Student: The target is a bacterial DUF3221 domain-containing protein, and the site is an acidic surface beside a small hydrophobic patch.

The target sequence: MLVKKKNQTNKSQLKIAYLFILITPFFSCSAFENENNEITYRWDSNELVIENGTSETFYYAAFEQDILAVIDWAPVSTEENKLLPNTVRRLKAKDIYEYEAGDTIVLFYWSGTEPPHEVFENVKIET

The starting minibinder, 65 residues long: SEEEFERLMEEFERELERRAGGRLTPEEFEAHMRRARRKAKKFPSIELARTFLEAILERILAELQ

In silico complex, binder last:
Amino acid sequence: MLVKKKNQTNKSQLKIAYLFILITPFFSCSAFENENNEITYRWDSNELVIENGTSETFYYAAFEQDILAVIDWAPVSTEENKLLPNTVRRLKAKDIYEYEAGDTIVLFYWSGTEPPHEVFENVKIET
Amino acid sequence: SEEEFERLMEEFERELERRAGGRLTPEEFEAHMRRARRKAKKFPSIELARTFLEAILERILAELQ
């Protein structure tokens, strides 16, 4: 909360002000939907940055490339790996399975909450 | 055992040299050996380490084509 911490001295004032600034949904917000219609990705210093510029929800998983030969994984869609339309996710190097500086990352991304996933891609990202 | 691991690394070195040695500079060859040893020693069994090293070897060869 402060990473999931409870009530801090400053927290309620910030939340209230933030809520009132929140221009609630009545802007006819469909006009804000502007997709470049693609998933994009890049390595930024010590993070993998993944952007969903499409109108659909995607899911992702990232691994160091060689470890894939010895692990058993599946493209399970969860809240933790969800990538909503027009959002960005940043994965820290330390949270990428078996990654060490200079390694190549394989990023998988797919659509759909249940198999078969109609869109399923993998890409190599050199770091 | 440590002895088995060293034999495994010797096998990997020979196969890397045999199949890719002419296409790697000495510096690249040594870098591959250092990385492979560092990563493979983390596995709890020789069988997992061997599978991992075989995958690394095939990846290196594929990148050289």

How do they meet?

Tutor: All structures and outcomes here come from computation, not experiment. The binder's second helix presents Arg35, Arg38, Lys39 and Lys42 to the target's Glu64, Asp66, Glu98, Glu100 and Asp103. Binder Phe43, in a loop, joins Thr51 and Phe52 of the third helix over the patch formed by target Ile67 and Val70. Further along that helix, Ile56 and Arg59 meet target Asp66.

Student: Which direction does binding move with the binder substitution F52L?

Tutor: Upward, by prediction. Phe52 lies against target Asp66, Ile67 and Val70, whereas leucine keeps only Asp66. The lost contacts don't explain the gain, though a smaller side chain may fit more easily. This candidate becomes the template, the best design so far, on which further substitutions are made.

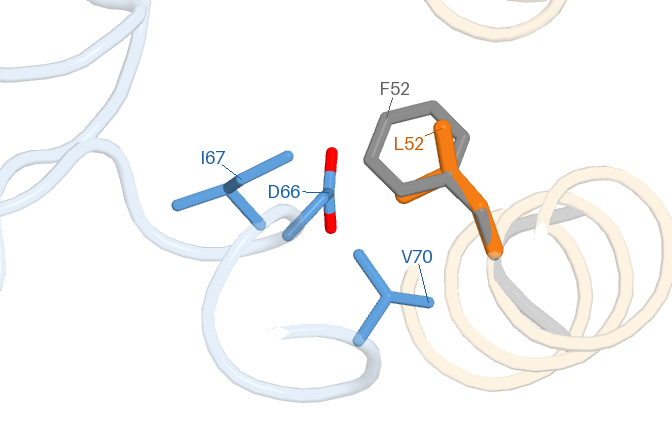
F52L beside target Asp66, Ile67 and Val70, with the old binder laid onto the new pose, the old side chain gray, the new orange and target residues blue. These views use one predicted model apiece and draw its polar contacts as dashes; only those that persist from model to model count as bonds in the text.

Student: Would the binder bind better or worse after R35D+L48E?

Tutor: Better, the prediction says, so both carry forward. Arg35 gives up salt bridges to target Glu64, Asp66 and Asp103, and Asp35 puts a like charge near the latter two. Meanwhile, binder Arg38 gains a bridge to target Asp103, and binder Lys39 leaves target Glu98, Glu100 and Asp103 for Glu64 and Asp66. Binder position 48 only grazes target Val70 either way. The rearrangement may outweigh the repulsion, but neither substitution can be credited alone.

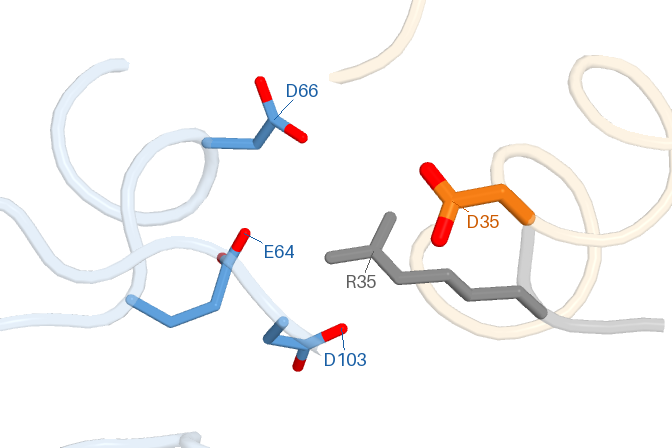
R35D with target Glu64, Asp66 and Asp103.

Student: Should I expect T51I+L52M to boost binding?

Tutor: No, expect no real change. Met52 adds target Ile67 and Val70 to leucine's Asp66 contact, and binder Glu48 settles against Val70. Ile51, however, only skims target Ala69 and Val70, loosening threonine's contact with Val70. The template stays.

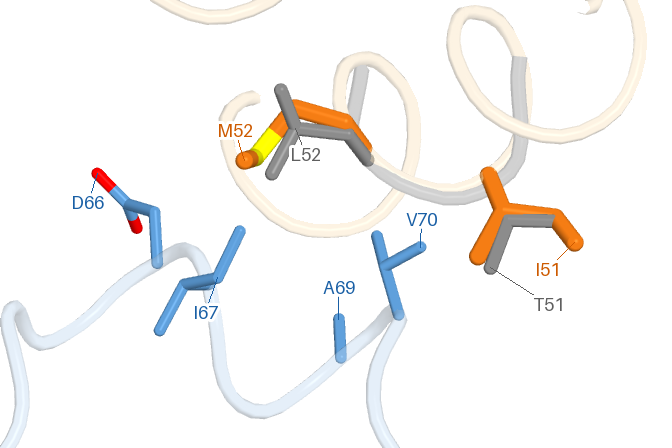
T51I+L52M with target Asp66, Ile67, Ala69 and Val70.

Student: True or false: the R59N candidate binds the target less tightly than the template does.

Tutor: True, it is predicted to bind far less tightly. Asparagine still rests against target Gln65, but offers Asp66 a hydrogen bond in place of arginine's salt bridge. Binder Glu63 also comes near the like charge of target Glu126. A new bridge from binder Lys39 to target Asp103 doesn't compensate, suggesting that the charge at 59 matters.

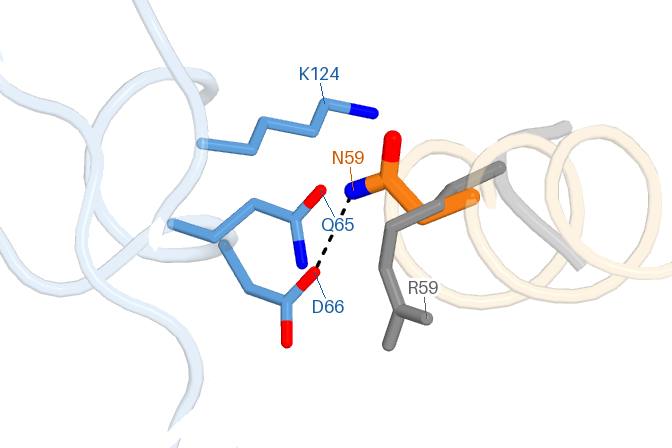
R59N with target Gln65, Asp66 and Lys124.

Student: Tell me whether the E48Q candidate gains or loses affinity.

Tutor: Neither; computed affinity is about the same, and Glu48 stays. Both side chains merely brush target Val70, so charge seems unimportant at this edge of the interface.

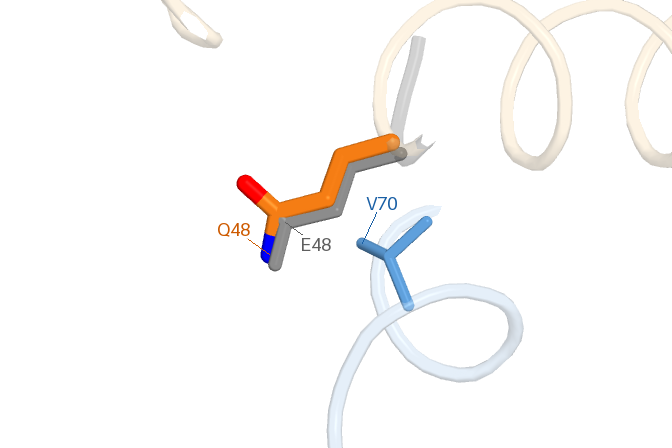
E48Q with target Val70.

Student: Which way does binding move with K42M+L52F?

Tutor: Sharply downward in the prediction, with no reliable placement on the target. Methionine cannot replace Lys42's salt bridges to target Glu98 and Glu100, or its hydrogen bond to the Glu98 backbone. Position 52 also returns to the less favored phenylalanine, so both may contribute.

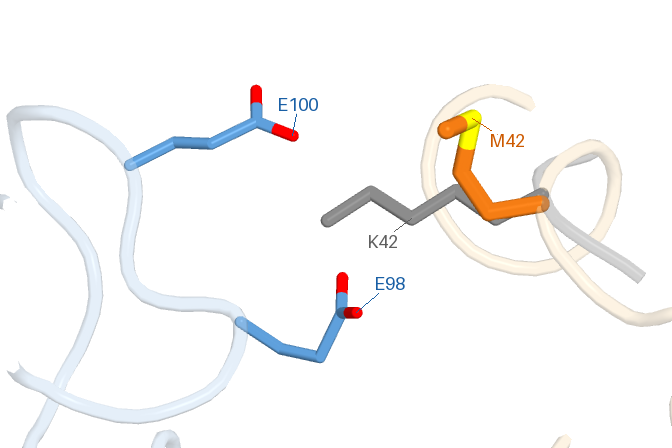
K42M laid onto the template's pose, with target Glu98 and Glu100.

Student: Would binding be better or worse after I56E?

Tutor: Much worse, as modelled. Ile56 rests against target Asp66, so glutamate would put one carboxylate beside another. Repulsion is a plausible cause, though the candidate has no dependable bound structure to inspect.

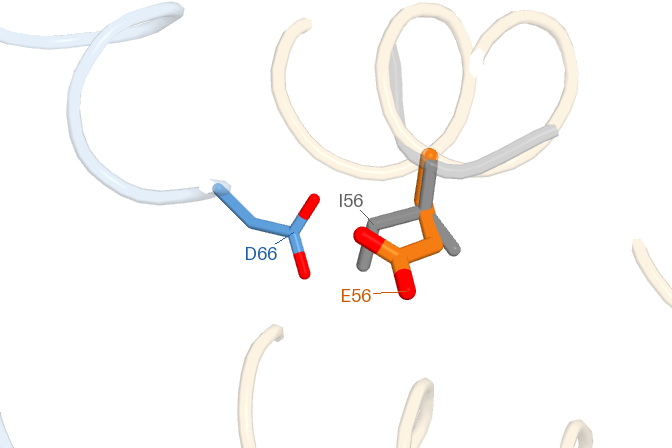
I56E laid onto the template's pose, with target Asp66.

Student: Should I expect a boost from H32L+L52M?

Tutor: No, expect similar binding. Neither histidine nor leucine at 32, in the second helix, keeps in touch with the target. Met52 again extends to target Ile67 and Val70, and binder Lys39 gains a bridge to target Asp103, but these extra contacts bring no clear benefit. Neither substitution is kept.

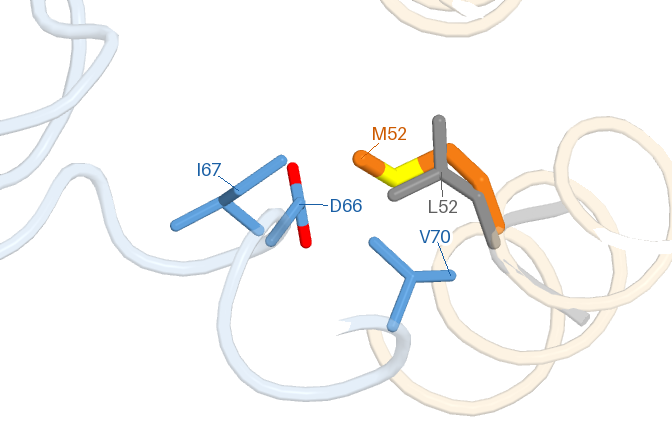
L52M with target Asp66, Ile67 and Val70.

Student: True or false: the T25S candidate binds less tightly than the template.

Tutor: False; predicted binding is roughly equal. This loop position makes no lasting target contact with either residue, so losing a methyl group probably matters little. Thr25 stays.

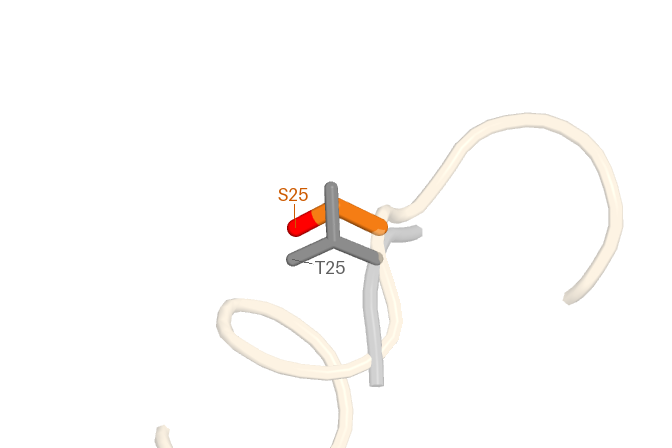
T25S, with no target residue close enough to draw.

Student: Does K42L+R59S gain or lose affinity?

Tutor: It loses a great deal of predicted affinity, and its placement becomes uncertain. In the template, Lys42 pairs with target Glu98 and Glu100, and Arg59 with target Asp66. Neither leucine nor serine can form those salt bridges, so both helices probably lose an anchor.

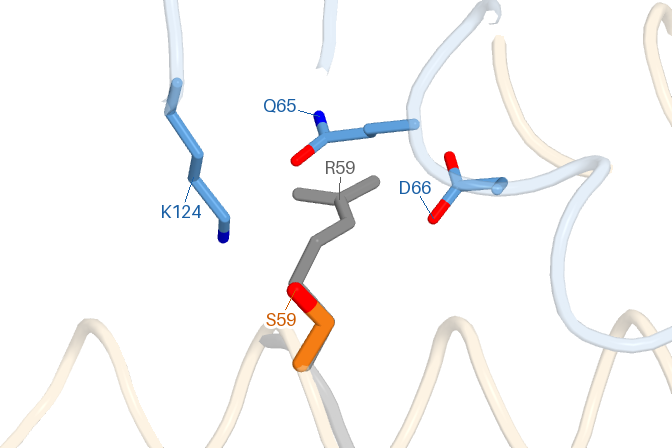
R59S laid onto the template's pose, with target Gln65, Asp66 and Lys124.

Student: Which direction does binding take with R38M+K39E?

Tutor: Steeply downward, by computation, and no convincing complex emerges. Methionine removes the charge with which Arg38 holds target Glu100 and Asp103. Glutamate reverses the charge with which Lys39 holds target Glu64 and Asp66, likely turning attraction into repulsion.

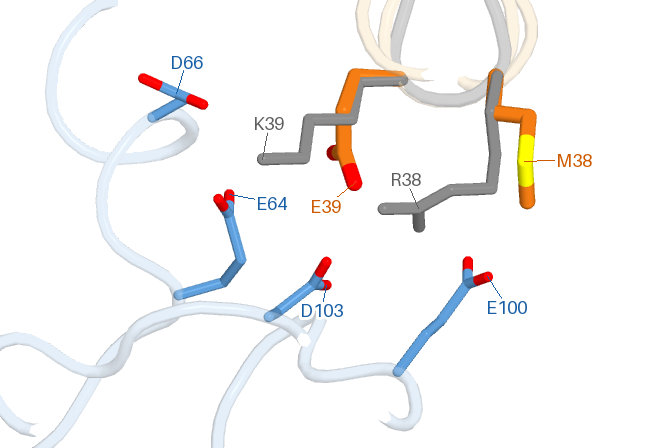
R38M+K39E laid onto the template's pose, with target Glu64, Asp66, Glu100 and Asp103.

Student: Would the binder do better or worse after K39Y+A55W?

Tutor: Far worse, the prediction suggests, with no settled binding arrangement. Tyrosine lacks Lys39's charge for target Glu64 and Asp66. Ala55, in the third helix, just reaches target Ala69, and tryptophan may be too bulky there. The two effects can't be separated.

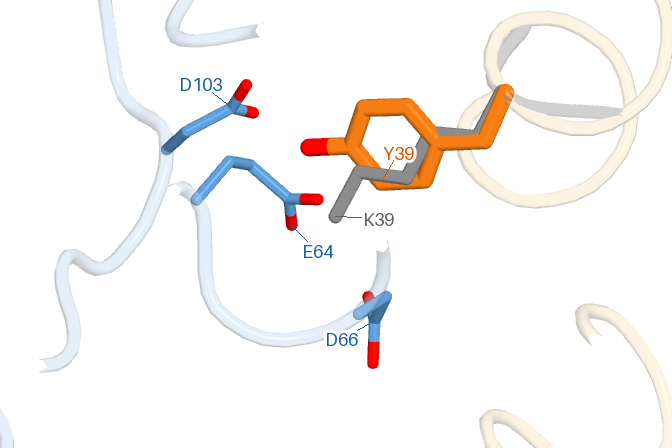
K39Y laid onto the template's pose, with target Glu64, Asp66 and Asp103.

Student: Should I expect T51I alone to boost binding?

Tutor: No, expect it to stay level. Threonine and isoleucine both branch close to the backbone, and here both sit against target Val70. Extra hydrophobicity apparently adds little, and the template keeps Thr51.

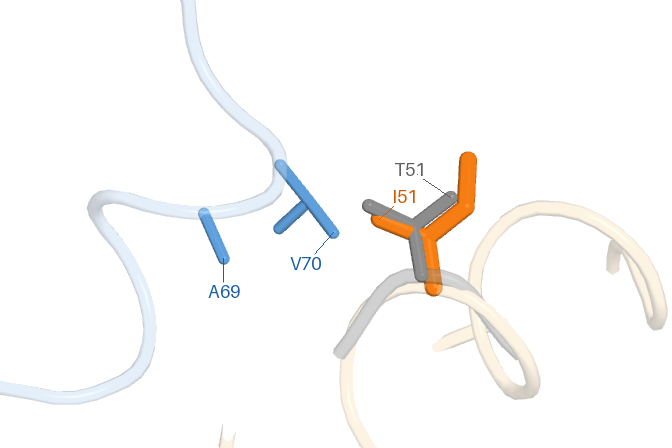
T51I with target Ala69 and Val70.

Student: True or false: F43Q+L52M binds less tightly than the template.

Tutor: False; it is predicted to bind more tightly and becomes the template. Phe43 covers target Ile67 and Val70, whereas Gln43 only grazes them, and Met52 now reaches both. Binder Lys39 gains a bridge to target Asp103, while binder Lys42 loses its hydrogen bond to the target's Glu98 backbone. Methionine brings no gain in the earlier candidates with Phe43, so either glutamine itself helps or the two work together.

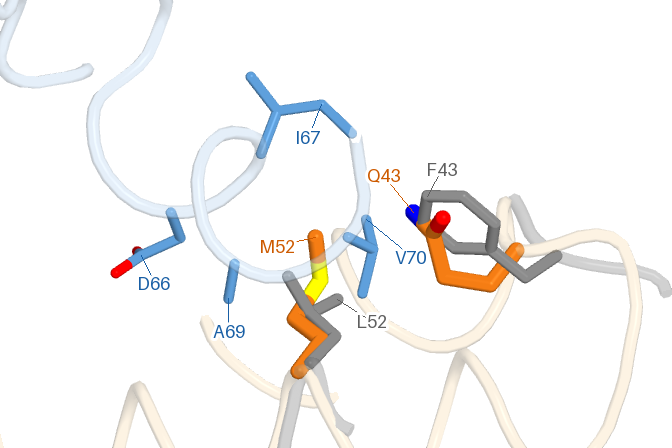
F43Q+L52M with target Asp66, Ile67, Ala69 and Val70.

Student: Tell me whether E48S+M52L gains or loses affinity.

Tutor: Neither; modelled affinity hardly moves, so the template stands. Ser48, like glutamate, scarcely reaches target Val70. Leu52 gives up target Ile67 but keeps Asp66 and Val70, which suggests methionine's longer reach is dispensable.

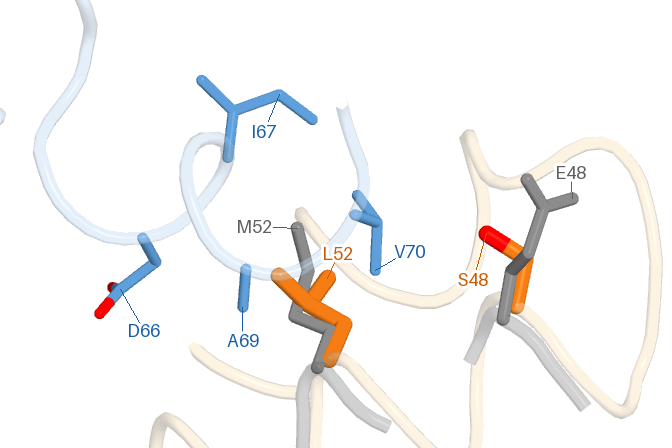
E48S+M52L with target Asp66, Ile67, Ala69 and Val70.

Student: Where does binding go with K39R+A55L?

Tutor: Far downward in the prediction, and the binder docks differently. Lys39's bridges to target Glu64, Asp66 and Asp103 give way to an Arg39 bridge with target Glu51. Leu55 also leans on Glu51, whereas Ala55 sits near target Ala69. Since charge is preserved, the bulk or shape of either newcomer may disturb the original fit.

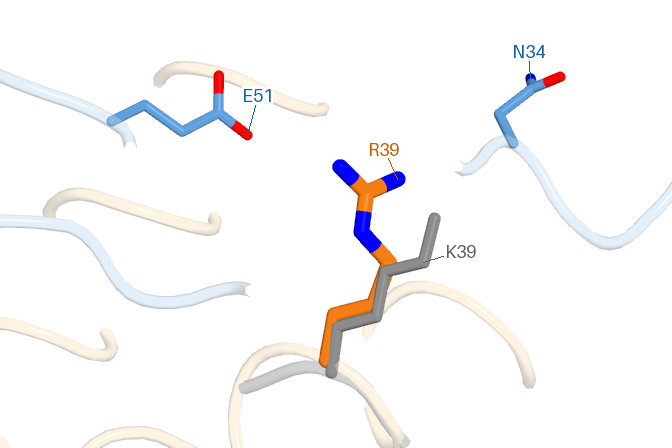
K39R with target Asn34 and Glu51, the old binder laid onto the new pose.

Student: Would binding be better or worse after R38V+K39T?

Tutor: Much worse, as computed, with no trustworthy docking. Arg38 and Lys39 together span target Glu64, Asp66, Glu100 and Asp103. Valine and threonine are short and neutral, so losing reach and positive charge seems damaging even without adding an acid.

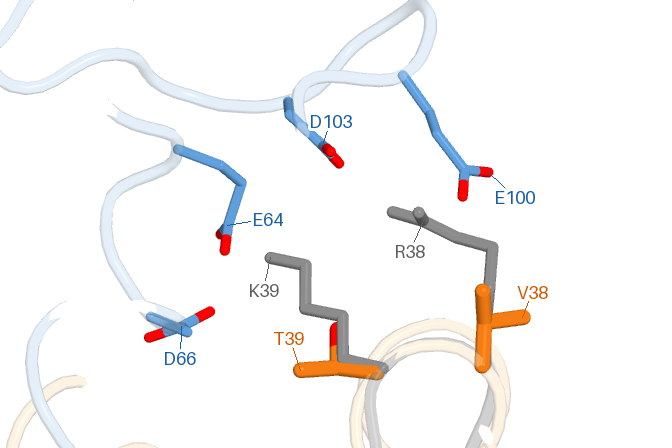
R38V+K39T laid onto the template's pose, with target Glu64, Asp66, Glu100 and Asp103.

Student: Should I expect K42Y to boost binding?

Tutor: No, expect a large decline. Tyrosine can form hydrogen bonds, but cannot reproduce Lys42's salt bridges to target Glu98 and Glu100, and the complex is no longer well defined. As a lone substitution, it points to the importance of this lysine itself.

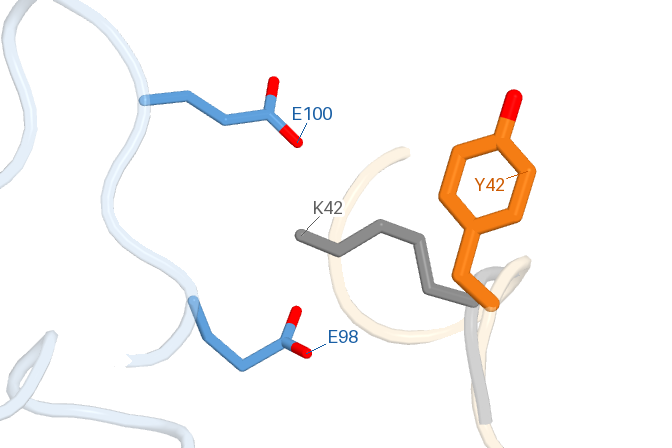
K42Y laid onto the template's pose, with target Glu98 and Glu100.

Student: True or false: R38E+R59V binds less tightly than the template.

Tutor: True, predicted binding is far weaker, and no clear orientation emerges. Glu38 would face arginine's former partners, target Glu100 and Asp103, with a like charge. Val59 cannot keep the salt bridge to target Asp66. Both probably hurt.

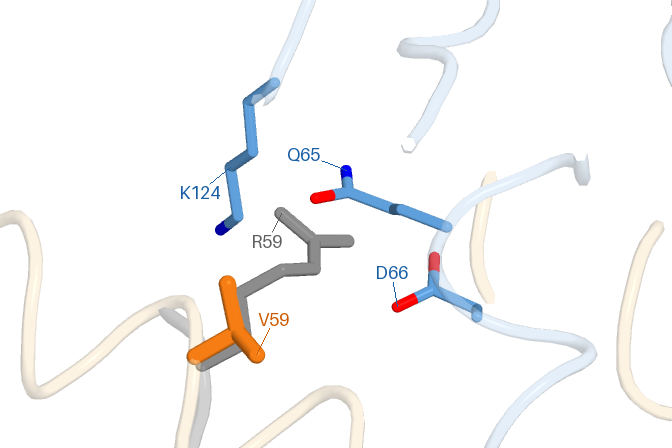
R59V laid onto the template's pose, with target Gln65, Asp66 and Lys124.

Student: Which candidate ranks best overall?

Tutor: The one made by F43Q+L52M. Relative to the start it carries R35D+F43Q+L48E+F52M, and it is predicted to bind far better, with a confidently modelled interface.

Its sequence: SEEEFERLMEEFERELERRAGGRLTPEEFEAHMRDARRKAKKQPSIEEARTMLEAILERILAELQ

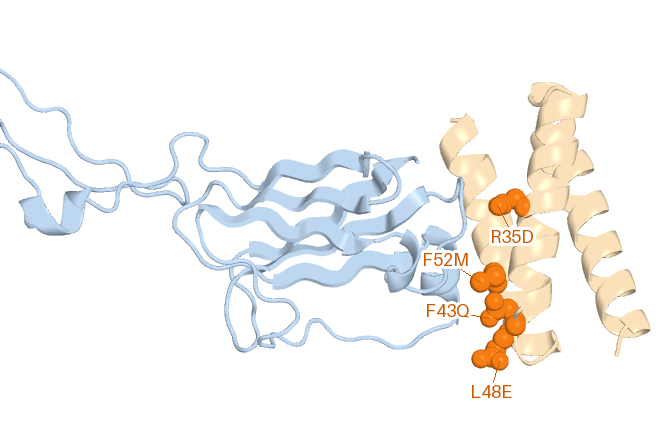
The final complex, with the target pale blue, the binder pale orange and side chains that differ from the start as orange spheres.

Student: What does this target want from a binder?

Tutor: The predictions favor long, positive side chains facing its acids: binder Arg38 at target Glu100 and Asp103, Lys39 at target Glu64, Asp66 and Asp103, Lys42 at target Glu98 and Glu100, and Arg59 at target Asp66. Single substitutions support 42 and 59, while the case for 38 and 39 rests on paired ones. More positive charge isn't always favored, since the best candidate has aspartate at 35.

Around target Asp66, Ile67 and Val70, they favor moderately sized, uncharged binder residues: methionine or leucine over phenylalanine at 52, isoleucine at 56, and threonine or isoleucine at 51. Glutamine suits 43 alongside either favored residue at 52, and 25, 32 and 48 appear tolerant. They argue against neutralizing or reversing the positive anchors, putting an acid at 56, or combining a replacement for Lys39 with added bulk at 55.